Side-chain recognition of a HipA N-terminal subdomain protein by a minibinder

The target was a betaproteobacterial protein containing a HipA N-terminal subdomain 1, and the sequence used may represent a single domain of it.

Target sequence: MTQHYYPTEHQGKPATIMMGWDRPLQGFFMVIEDGQNRGKYIYSNLDDPELIQFGGLPPCLDPFLAKLEALGLSVPDVMLDAIELDAALNEGNRRVEYNRDGSVKPQENKSAGR

Starting sequence of the 92-residue binder: GVDITVGADGTVEIDIDDSLVESAEAERNDDGTITVTLELADGEEITVTADAEFESPAPQYVPPDNPDIDASVIQRRNPDTGSVRIEVYVDQ

Computed backbone of the complex, before any changes:
């Protein structure tokens, strides 16, 4: 799956948004992780009752954009464009980290699976 | 996919319904983790280390330990029994 990481704040506390294209399952995903408790999600597509008809993986980003807005969050437009391109190209195993200003952090040649 | 259920007592049940997967193993470790190893038909290996004692009953993504293989790994903990279900989907 493609993994796009964006650092943000939720209710004044650090959080991380991870979004992407899940190639094995052929749908988009989004999780919002508590920055103080790794593995603890503020939101997960896999647990969203509104996404049951899609098995948690909708065919477009619109439900996730609505969820971000409801939580008072946003992500860079360049990140959304890159995720759409990943789906159009059916990309897999790809990791991108963003800075708070929306610029892409330098990529490492060897990913550590984060 | 591959469906792995690990009981609180360390009992393991594995259902391989994926022609890309040659074999699967799982072990519940003393440190509260579960190690899953899949051997693929092409000789590649997927290793997953899952936290079996996470608080939420909600499903969680678990990144594979080997990032070069495209897989979707989802874990779910039953809070009543302590068993963990791990589903692995490998891309063709």

The site on the target combined hydrophobic side chains, including Met1, Phe29 and Leu46, with a helical stretch of Arg23, Pro24 and Leu25 and with polar residues such as Asp22 and Asn93. The starting binder met it through a long loop, bearing Tyr61 and Asp70, and through the strands that followed. All structures and binding outcomes described here came from computational prediction, and none was measured. Each trial altered the best design so far, called the parent.

1. Changing binder Glu55 to Gln and Gln60 to Leu left the predicted hold on the target about as it was. Leu60 lay against target Tyr41 just as the glutamine had, suggesting that this ring accepted either a polar or an aliphatic neighbour. Position 55 gave up only a marginal contact with target Lys40. The parent was retained.

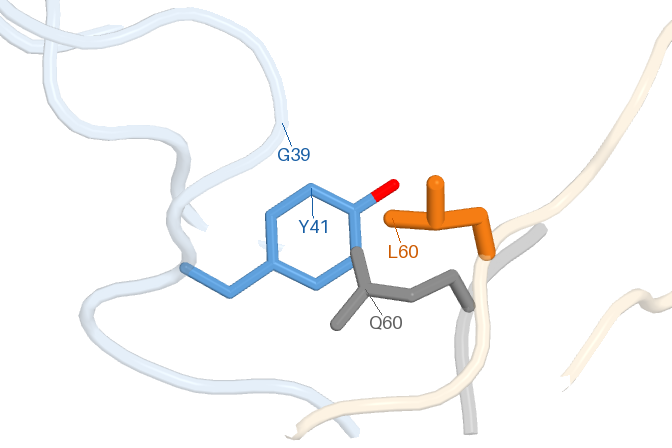
Gln60 to Leu near target Gly39 and Tyr41, with the old side chain gray, the new one orange and target residues blue. In every panel, a dashed line is a polar contact in that particular model; only those that persist from model to model count as bonds in the text.

2. With Pro63 to Ile and Ile69 to Val, the binder appeared in the model to bind more tightly. The loop proline had made no steady contact, whereas Ile63 reached target Gln3 and Met18. Val69 only grazed target Asn93, like its predecessor, and binder Asp68 lost a backbone hydrogen bond to that residue. The new nonpolar packing was the likelier source of the gain, although the changes were not tested apart. Both were carried forward.

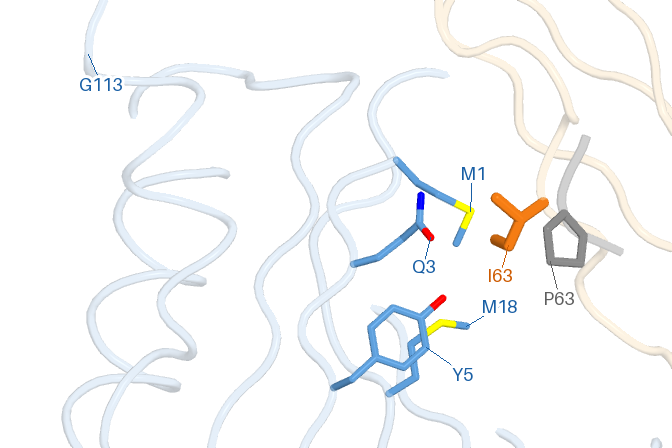
Pro63 to Ile, with target Met1, Gln3, Tyr5 and Met18.

3. Of the parent and a variant bearing Phe54 to Tyr, Ala58 to Ser and Ile63 to Pro, the better predicted binder was the parent. Tyr54 settled against target Gly39, and Ser58 replaced packing on target Asp47 with a hydrogen bond to it. The restored proline, however, touched target Gln3 without reaching Met18. That loss may have outweighed the additions, in keeping with the previous trial.

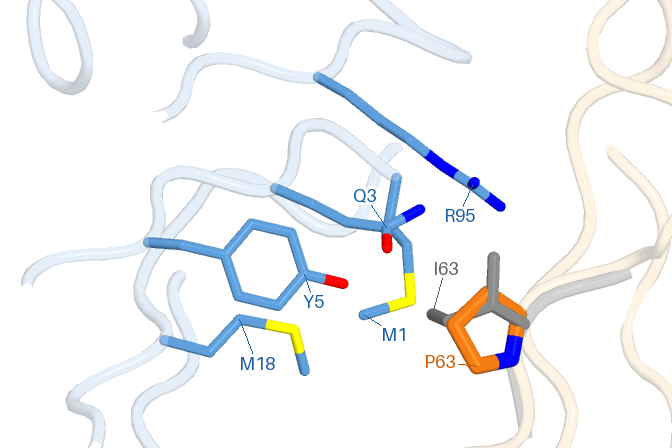
Ile63 to Pro, with target Gln3, Tyr5 and Met18.

4. The form carrying Asp51 to Glu and Gln60 to Phe was predicted to grip the target about as tightly as the parent. Position 51 lost its salt bridge to target Arg38. Phe60 stayed against target Tyr41 but gave up the glutamine's packing and backbone hydrogen bond at Gly39. Binder Asp68 and Asp70 meanwhile gained hydrogen bonds to the backbone of target Asn93, which may have compensated. Neither change was kept.

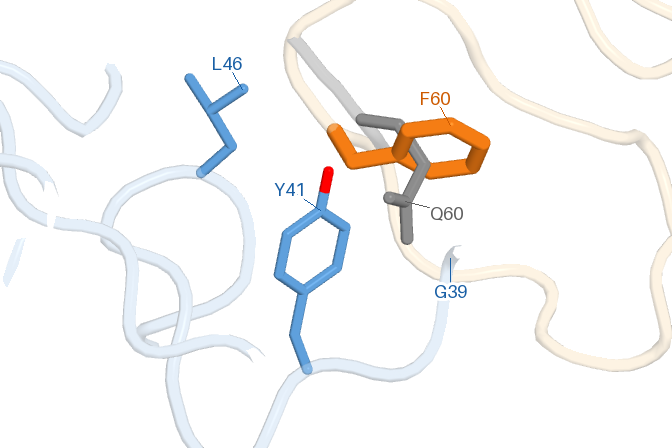
Gln60 to Phe, with target Gly39, Tyr41 and Leu46.

5. When Ile63 was changed to Ala and Ser72 to Asp, predicted recognition deteriorated sharply, and no reliable bound arrangement emerged. In the parent, Ser72 hydrogen-bonded to target Asp22 and fitted against Pro24 and Leu25. An aspartate there would set one carboxylate against another, while alanine would remove most of the side chain that covered target Gln3 and Met18. Either could have contributed, and both were discarded.

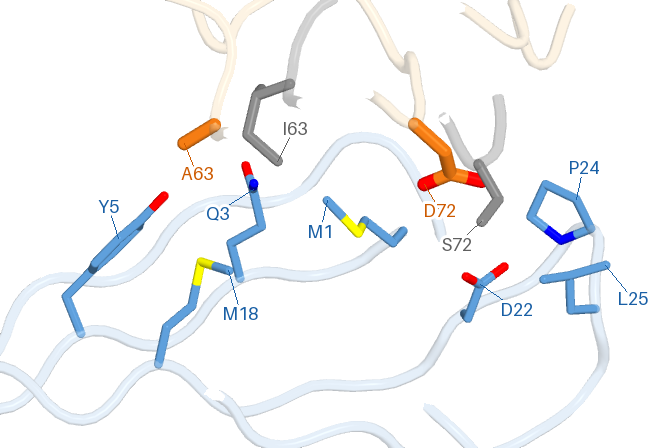
Ser72 to Asp and Ile63 to Ala, with target Gln3, Met18, Asp22, Pro24 and Leu25.

6. Glu55 to Met, Pro59 to Glu and Tyr89 to Asn left the predicted hold far looser, and the binder could not be placed with confidence. Pro59 had rested on target Leu46 and Tyr89 on target Leu25, while Glu55 had no steady partner. Two leucine contacts were thus handed to polar side chains, a plausible cause of the decline. The parent stood.

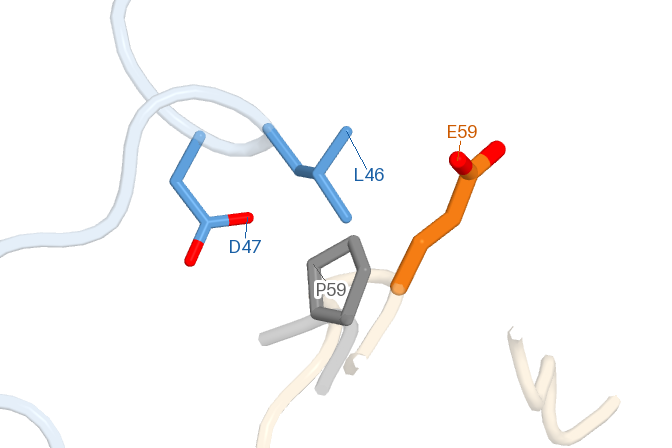
Pro59 to Glu, with target Leu46 and Asp47.

7. With Asp51 to Glu and Asp91 to Val, the modelled binder appeared to bind about as tightly as before. This time Glu51 preserved the salt bridge to target Arg38. Val91 surrendered the one to target Arg23 but packed against Arg23 and Pro24, so nonpolar contact could apparently stand in for that ion pair. The parent was unchanged.

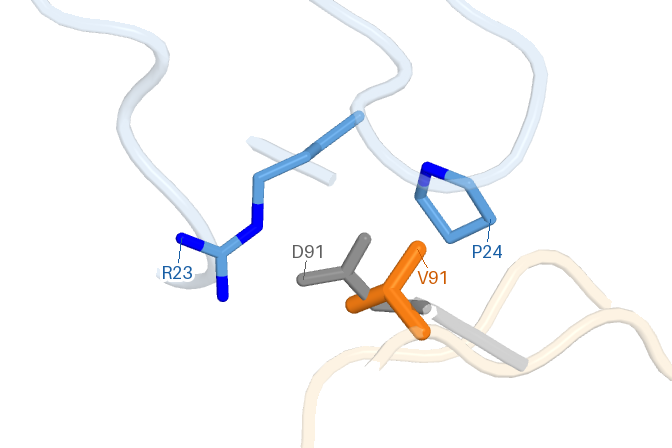
Asp91 to Val, with target Arg23 and Pro24.

8. Between the parent and the variant with binder Ile46 to Leu and Phe54 to Ile, the better predicted binder was the variant. Ile54 packed on target Gly39, which the phenylalanine had only brushed; a glycine, lacking a side chain, allows close approach to the backbone. Binder position 46, in a strand, had no steady target contact in either form. Elsewhere, binder Asp70 gained a hydrogen bond to the backbone of target Asn93, and Asp91 met target Pro24. The benefit could not be assigned to one change, and both were adopted.

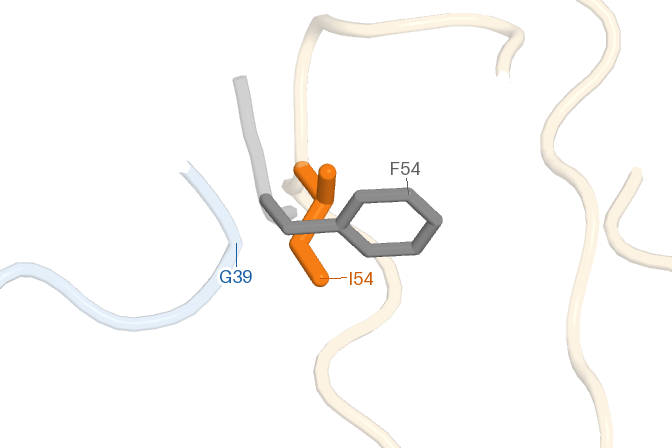
Phe54 to Ile, with target Gly39.

9. The form with Asp42 to Asn and Pro64 to Val gripped the target more tightly in the prediction. Direct contacts explained little, since position 42 stayed off the interface and Val64 only skimmed target Gln3. Binder Asn66 did gain a backbone hydrogen bond to target Asn93, perhaps because removing the proline let the loop settle differently. This variant became the parent.

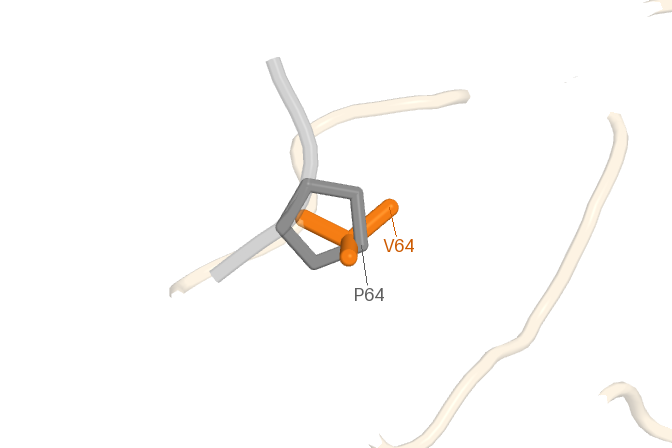
Pro64 to Val, with no target residue near enough to be drawn.

10. When Asn66 to Asp, Ala71 to Pro and Glu87 to Asp were introduced, predicted recognition continued essentially unaltered. Asp66 kept the bond to target Asn93, as suited an interaction made through backbone. Pro71 remained at the fringe of target Met1 and Pro24, and position 87 had no steady partner. Binder Asp70 lost its packing on target Pro24 without evident cost. None of the changes was kept.

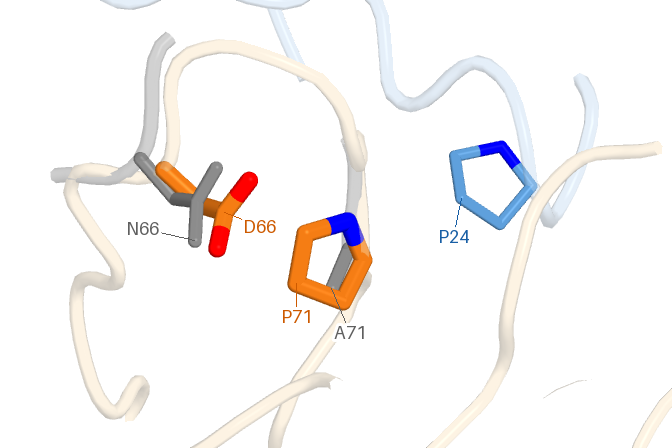
Asn66 to Asp and Ala71 to Pro, with target Pro24.

11. Gln60 to His and Ile63 to Tyr left the computed hold looser than the parent's. Histidine reproduced the glutamine's hydrogen bond to the backbone of target Gly39 and its packing on Gly39 and Tyr41. Tyr63, by contrast, lost target Met18 and made only glancing contact with Gln3 and Arg95. The pattern pointed to position 63, where a large, flat ring seemed to fit less well than a branched aliphatic group. The parent was retained.

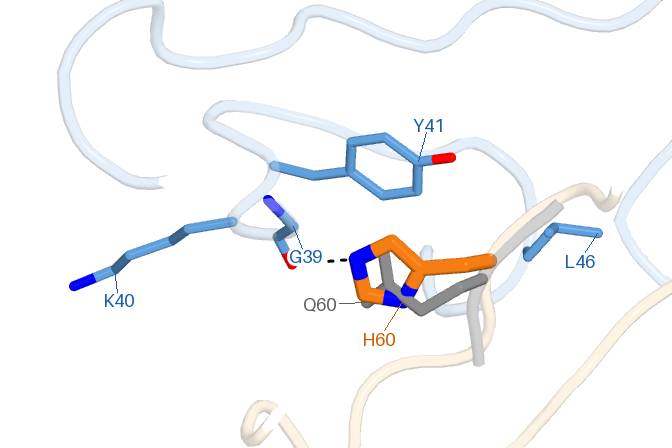
Gln60 to His, with target Gly39, Lys40, Tyr41 and Leu46.

12. With Val69 to Thr and Asp91 to Lys, the binder appeared in the model to bind much less tightly. Thr69 remained marginal to target Asn93. Lys91 still lay against target Arg23, but the salt bridge had given way to a pairing of positive charges. Since a variant with neutral valine there had been tolerated in trial 7, repulsion was a better explanation than loss of the bridge alone. Both changes were dropped.

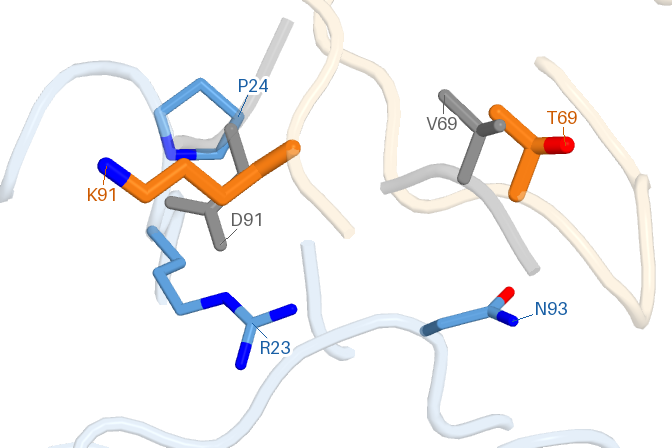
Asp91 to Lys and Val69 to Thr, with target Arg23, Pro24 and Asn93.

13. Of the parent and the variant with Gln60 to Ile, Tyr89 to Arg and Asp91 to Asn, the parent was by far the better predicted binder. The variant had no dependable pose. Its changes removed the side chain bonded to target Gly39, the ring on target Leu25 and the charge paired with target Arg23. Positions 60 and 91 had accepted uncharged replacements before, so suspicion fell mainly on Arg89, which offered a charged group to a leucine.

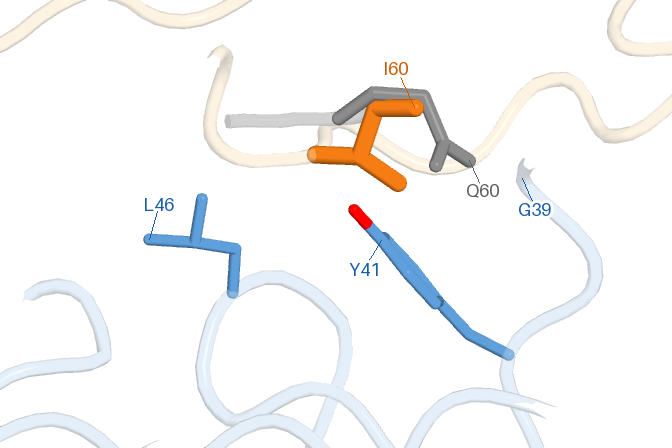
Gln60 to Ile, with target Gly39, Tyr41 and Leu46.

14. The form bearing Pro59 to Met and Asp70 to Ile was predicted to grip far less tightly. Met59 extended the proline's contact with target Leu46 to Asp22 and Phe29. Ile70 packed on target Arg23, Pro24 and Gly92, but could not replace the aspartate's salt bridge to Arg23 or its hydrogen bonds to the backbones of Met1 and Asn93. Binder Ile63 also lost target Met18, while Val69 gained a backbone bond to target Asn93. The added packing apparently could not repay the loss of the polar network, and the parent stood.

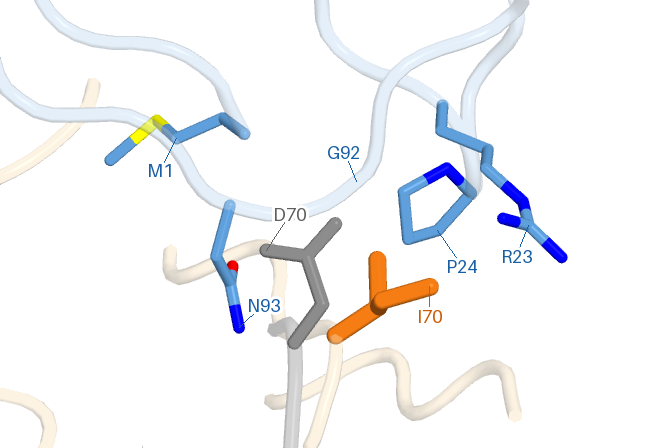
Asp70 to Ile, with target Met1, Arg23, Pro24, Gly92 and Asn93.

15. When Gln60 to Glu, Tyr61 to Phe and Asp70 to Tyr were made together, predicted recognition deteriorated greatly. The binder shifted on the target. Glu60 kept target Tyr41 but lost Gly39, and Phe61 stayed on target Met1, Phe29 and Leu46 but lost Val31 and the backbone bond to Tyr41. Tyr70 lacked the aspartate's salt bridge and hydrogen bonds, and binder Pro67 lost its backbone bond to target Asn93. The result again suggested a need for Asp70, though three changes shared the blame. All were discarded.

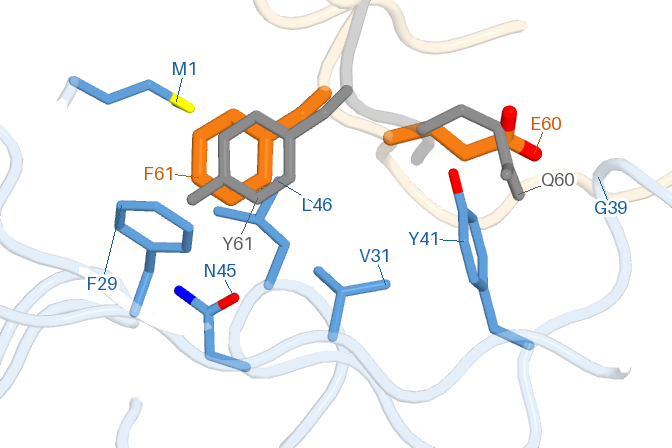
Tyr61 to Phe and Gln60 to Glu, with target Met1, Phe29, Val31, Gly39, Tyr41 and Leu46.

16. Changing binder Val12 to Thr, Glu22 to Arg and Ala71 to Pro left the predicted hold tighter. The contacts did not explain this. Positions 12 and 22 lay in strands with no steady target partner, and Pro71, like the alanine, only grazed target Met1 and Pro24. The same proline had brought no gain with other companions in trial 10. All three changes were carried forward.

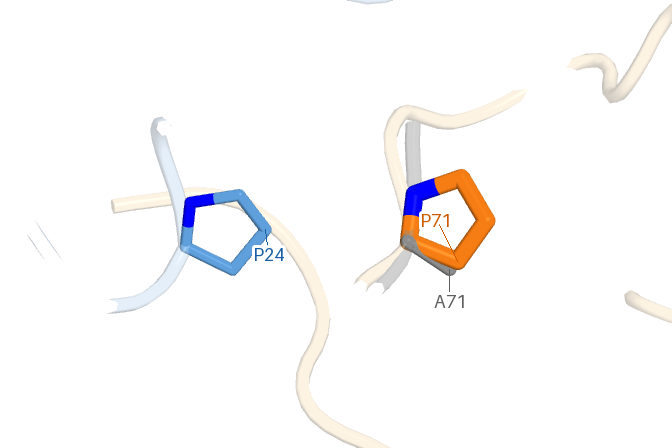
Ala71 to Pro, with target Pro24.

17. With Ala58 to Ser and Tyr61 to Leu, the modelled binder appeared to bind far less tightly and found no credible pose. Tyr61 had packed among target Met1, Phe29, Val31 and Leu46, with a hydrogen bond to Asn45 and a backbone bond to Tyr41. Leucine, shorter and without a hydroxyl, would probably fill that space poorly. Ala58 had only brushed target Asp47, but a cost from serine could not be excluded. The parent was retained.

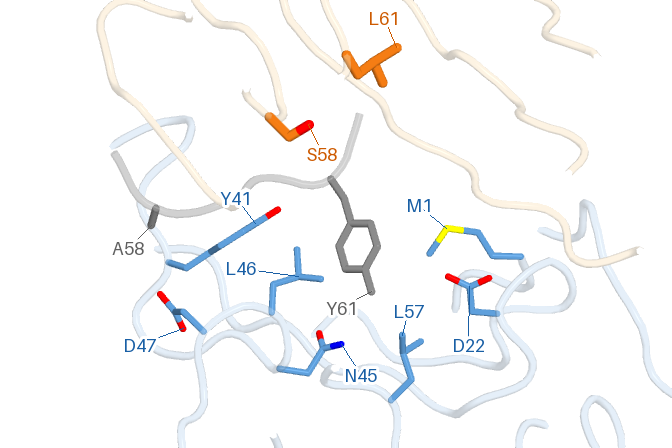
Tyr61 to Leu and Ala58 to Ser, overlaid on the parent's pose, with target Met1, Asp22, Tyr41, Asn45, Leu46 and Asp47.

18. The form with Ile34 to Val and Ala58 to Ser was predicted to grip much less tightly, again without a trustworthy pose. The parent's contacts gave little explanation, since Ile34 had no steady target partner and Ala58 scarcely met target Asp47. Valine might have disturbed the binder's own fold. Serine at 58 was also suspect, because every variant containing it fared worse, though it was never tried alone. Neither change was kept.

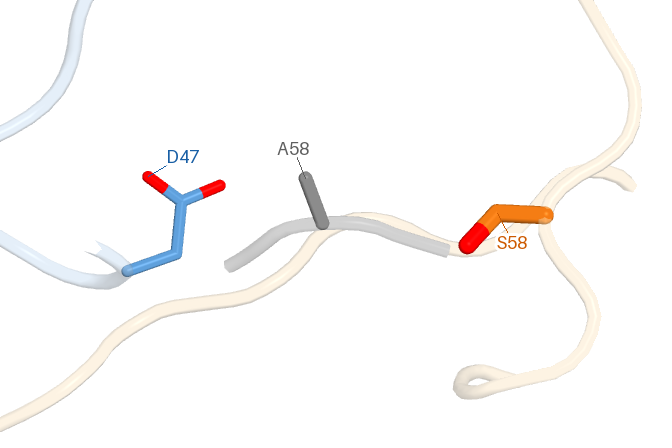
Ala58 to Ser, overlaid on the parent's pose, with target Asp47.

The best design overall came from trial 16. It was predicted to bind far better than the starting design, with a confidently modelled interface, and it carried Thr12, Arg22, Asn42, Leu46, Ile54, Ile63, Val64, Val69 and Pro71.

Final sequence: GVDITVGADGTTEIDIDDSLVRSAEAERNDDGTITVTLELANGEELTVTADAEIESPAPQYVIVDNPDVDPSVIQRRNPDTGSVRIEVYVDQ

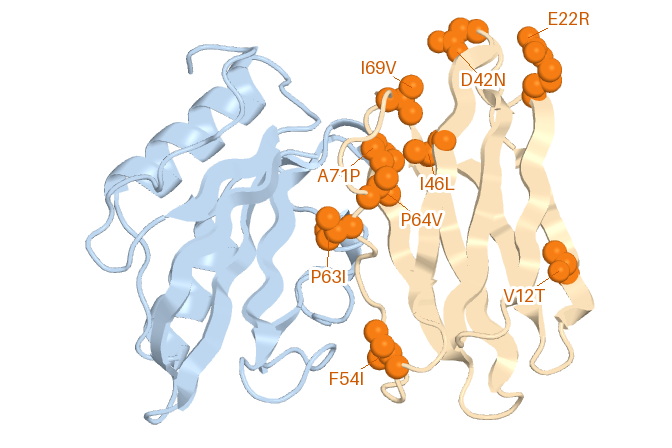
The final complex, with the target pale blue, the binder pale orange and side chains that differ from the start shown as orange spheres.

Because changes were always made in groups, the preferences of single positions remained inferences. The predictions favored an interface built around binder Tyr61, an aromatic side chain among target Met1, Phe29, Val31 and Leu46, and binder Asp70, a short acid paired with target Arg23 and bonded to the backbones of Met1 and Asn93. Around these they favored branched aliphatic groups at binder positions 63 and 54, against target Met18 and Gly39 respectively, and a small hydroxyl at 72 facing target Asp22. Binder Pro59 and Ile74 covered target Leu46, and Tyr89 covered Leu25. Binder positions 60 and 51 were more forgiving, although the final design kept a glutamine bonded to target Gly39 and an aspartate paired with Arg38.

The predictions disfavored like charges facing target Asp22 or Arg23, strongly polar replacements at binder positions 59 and 89, and any tested substitute for Tyr61, Asp70 or Ile63. Serine at 58 was also best avoided.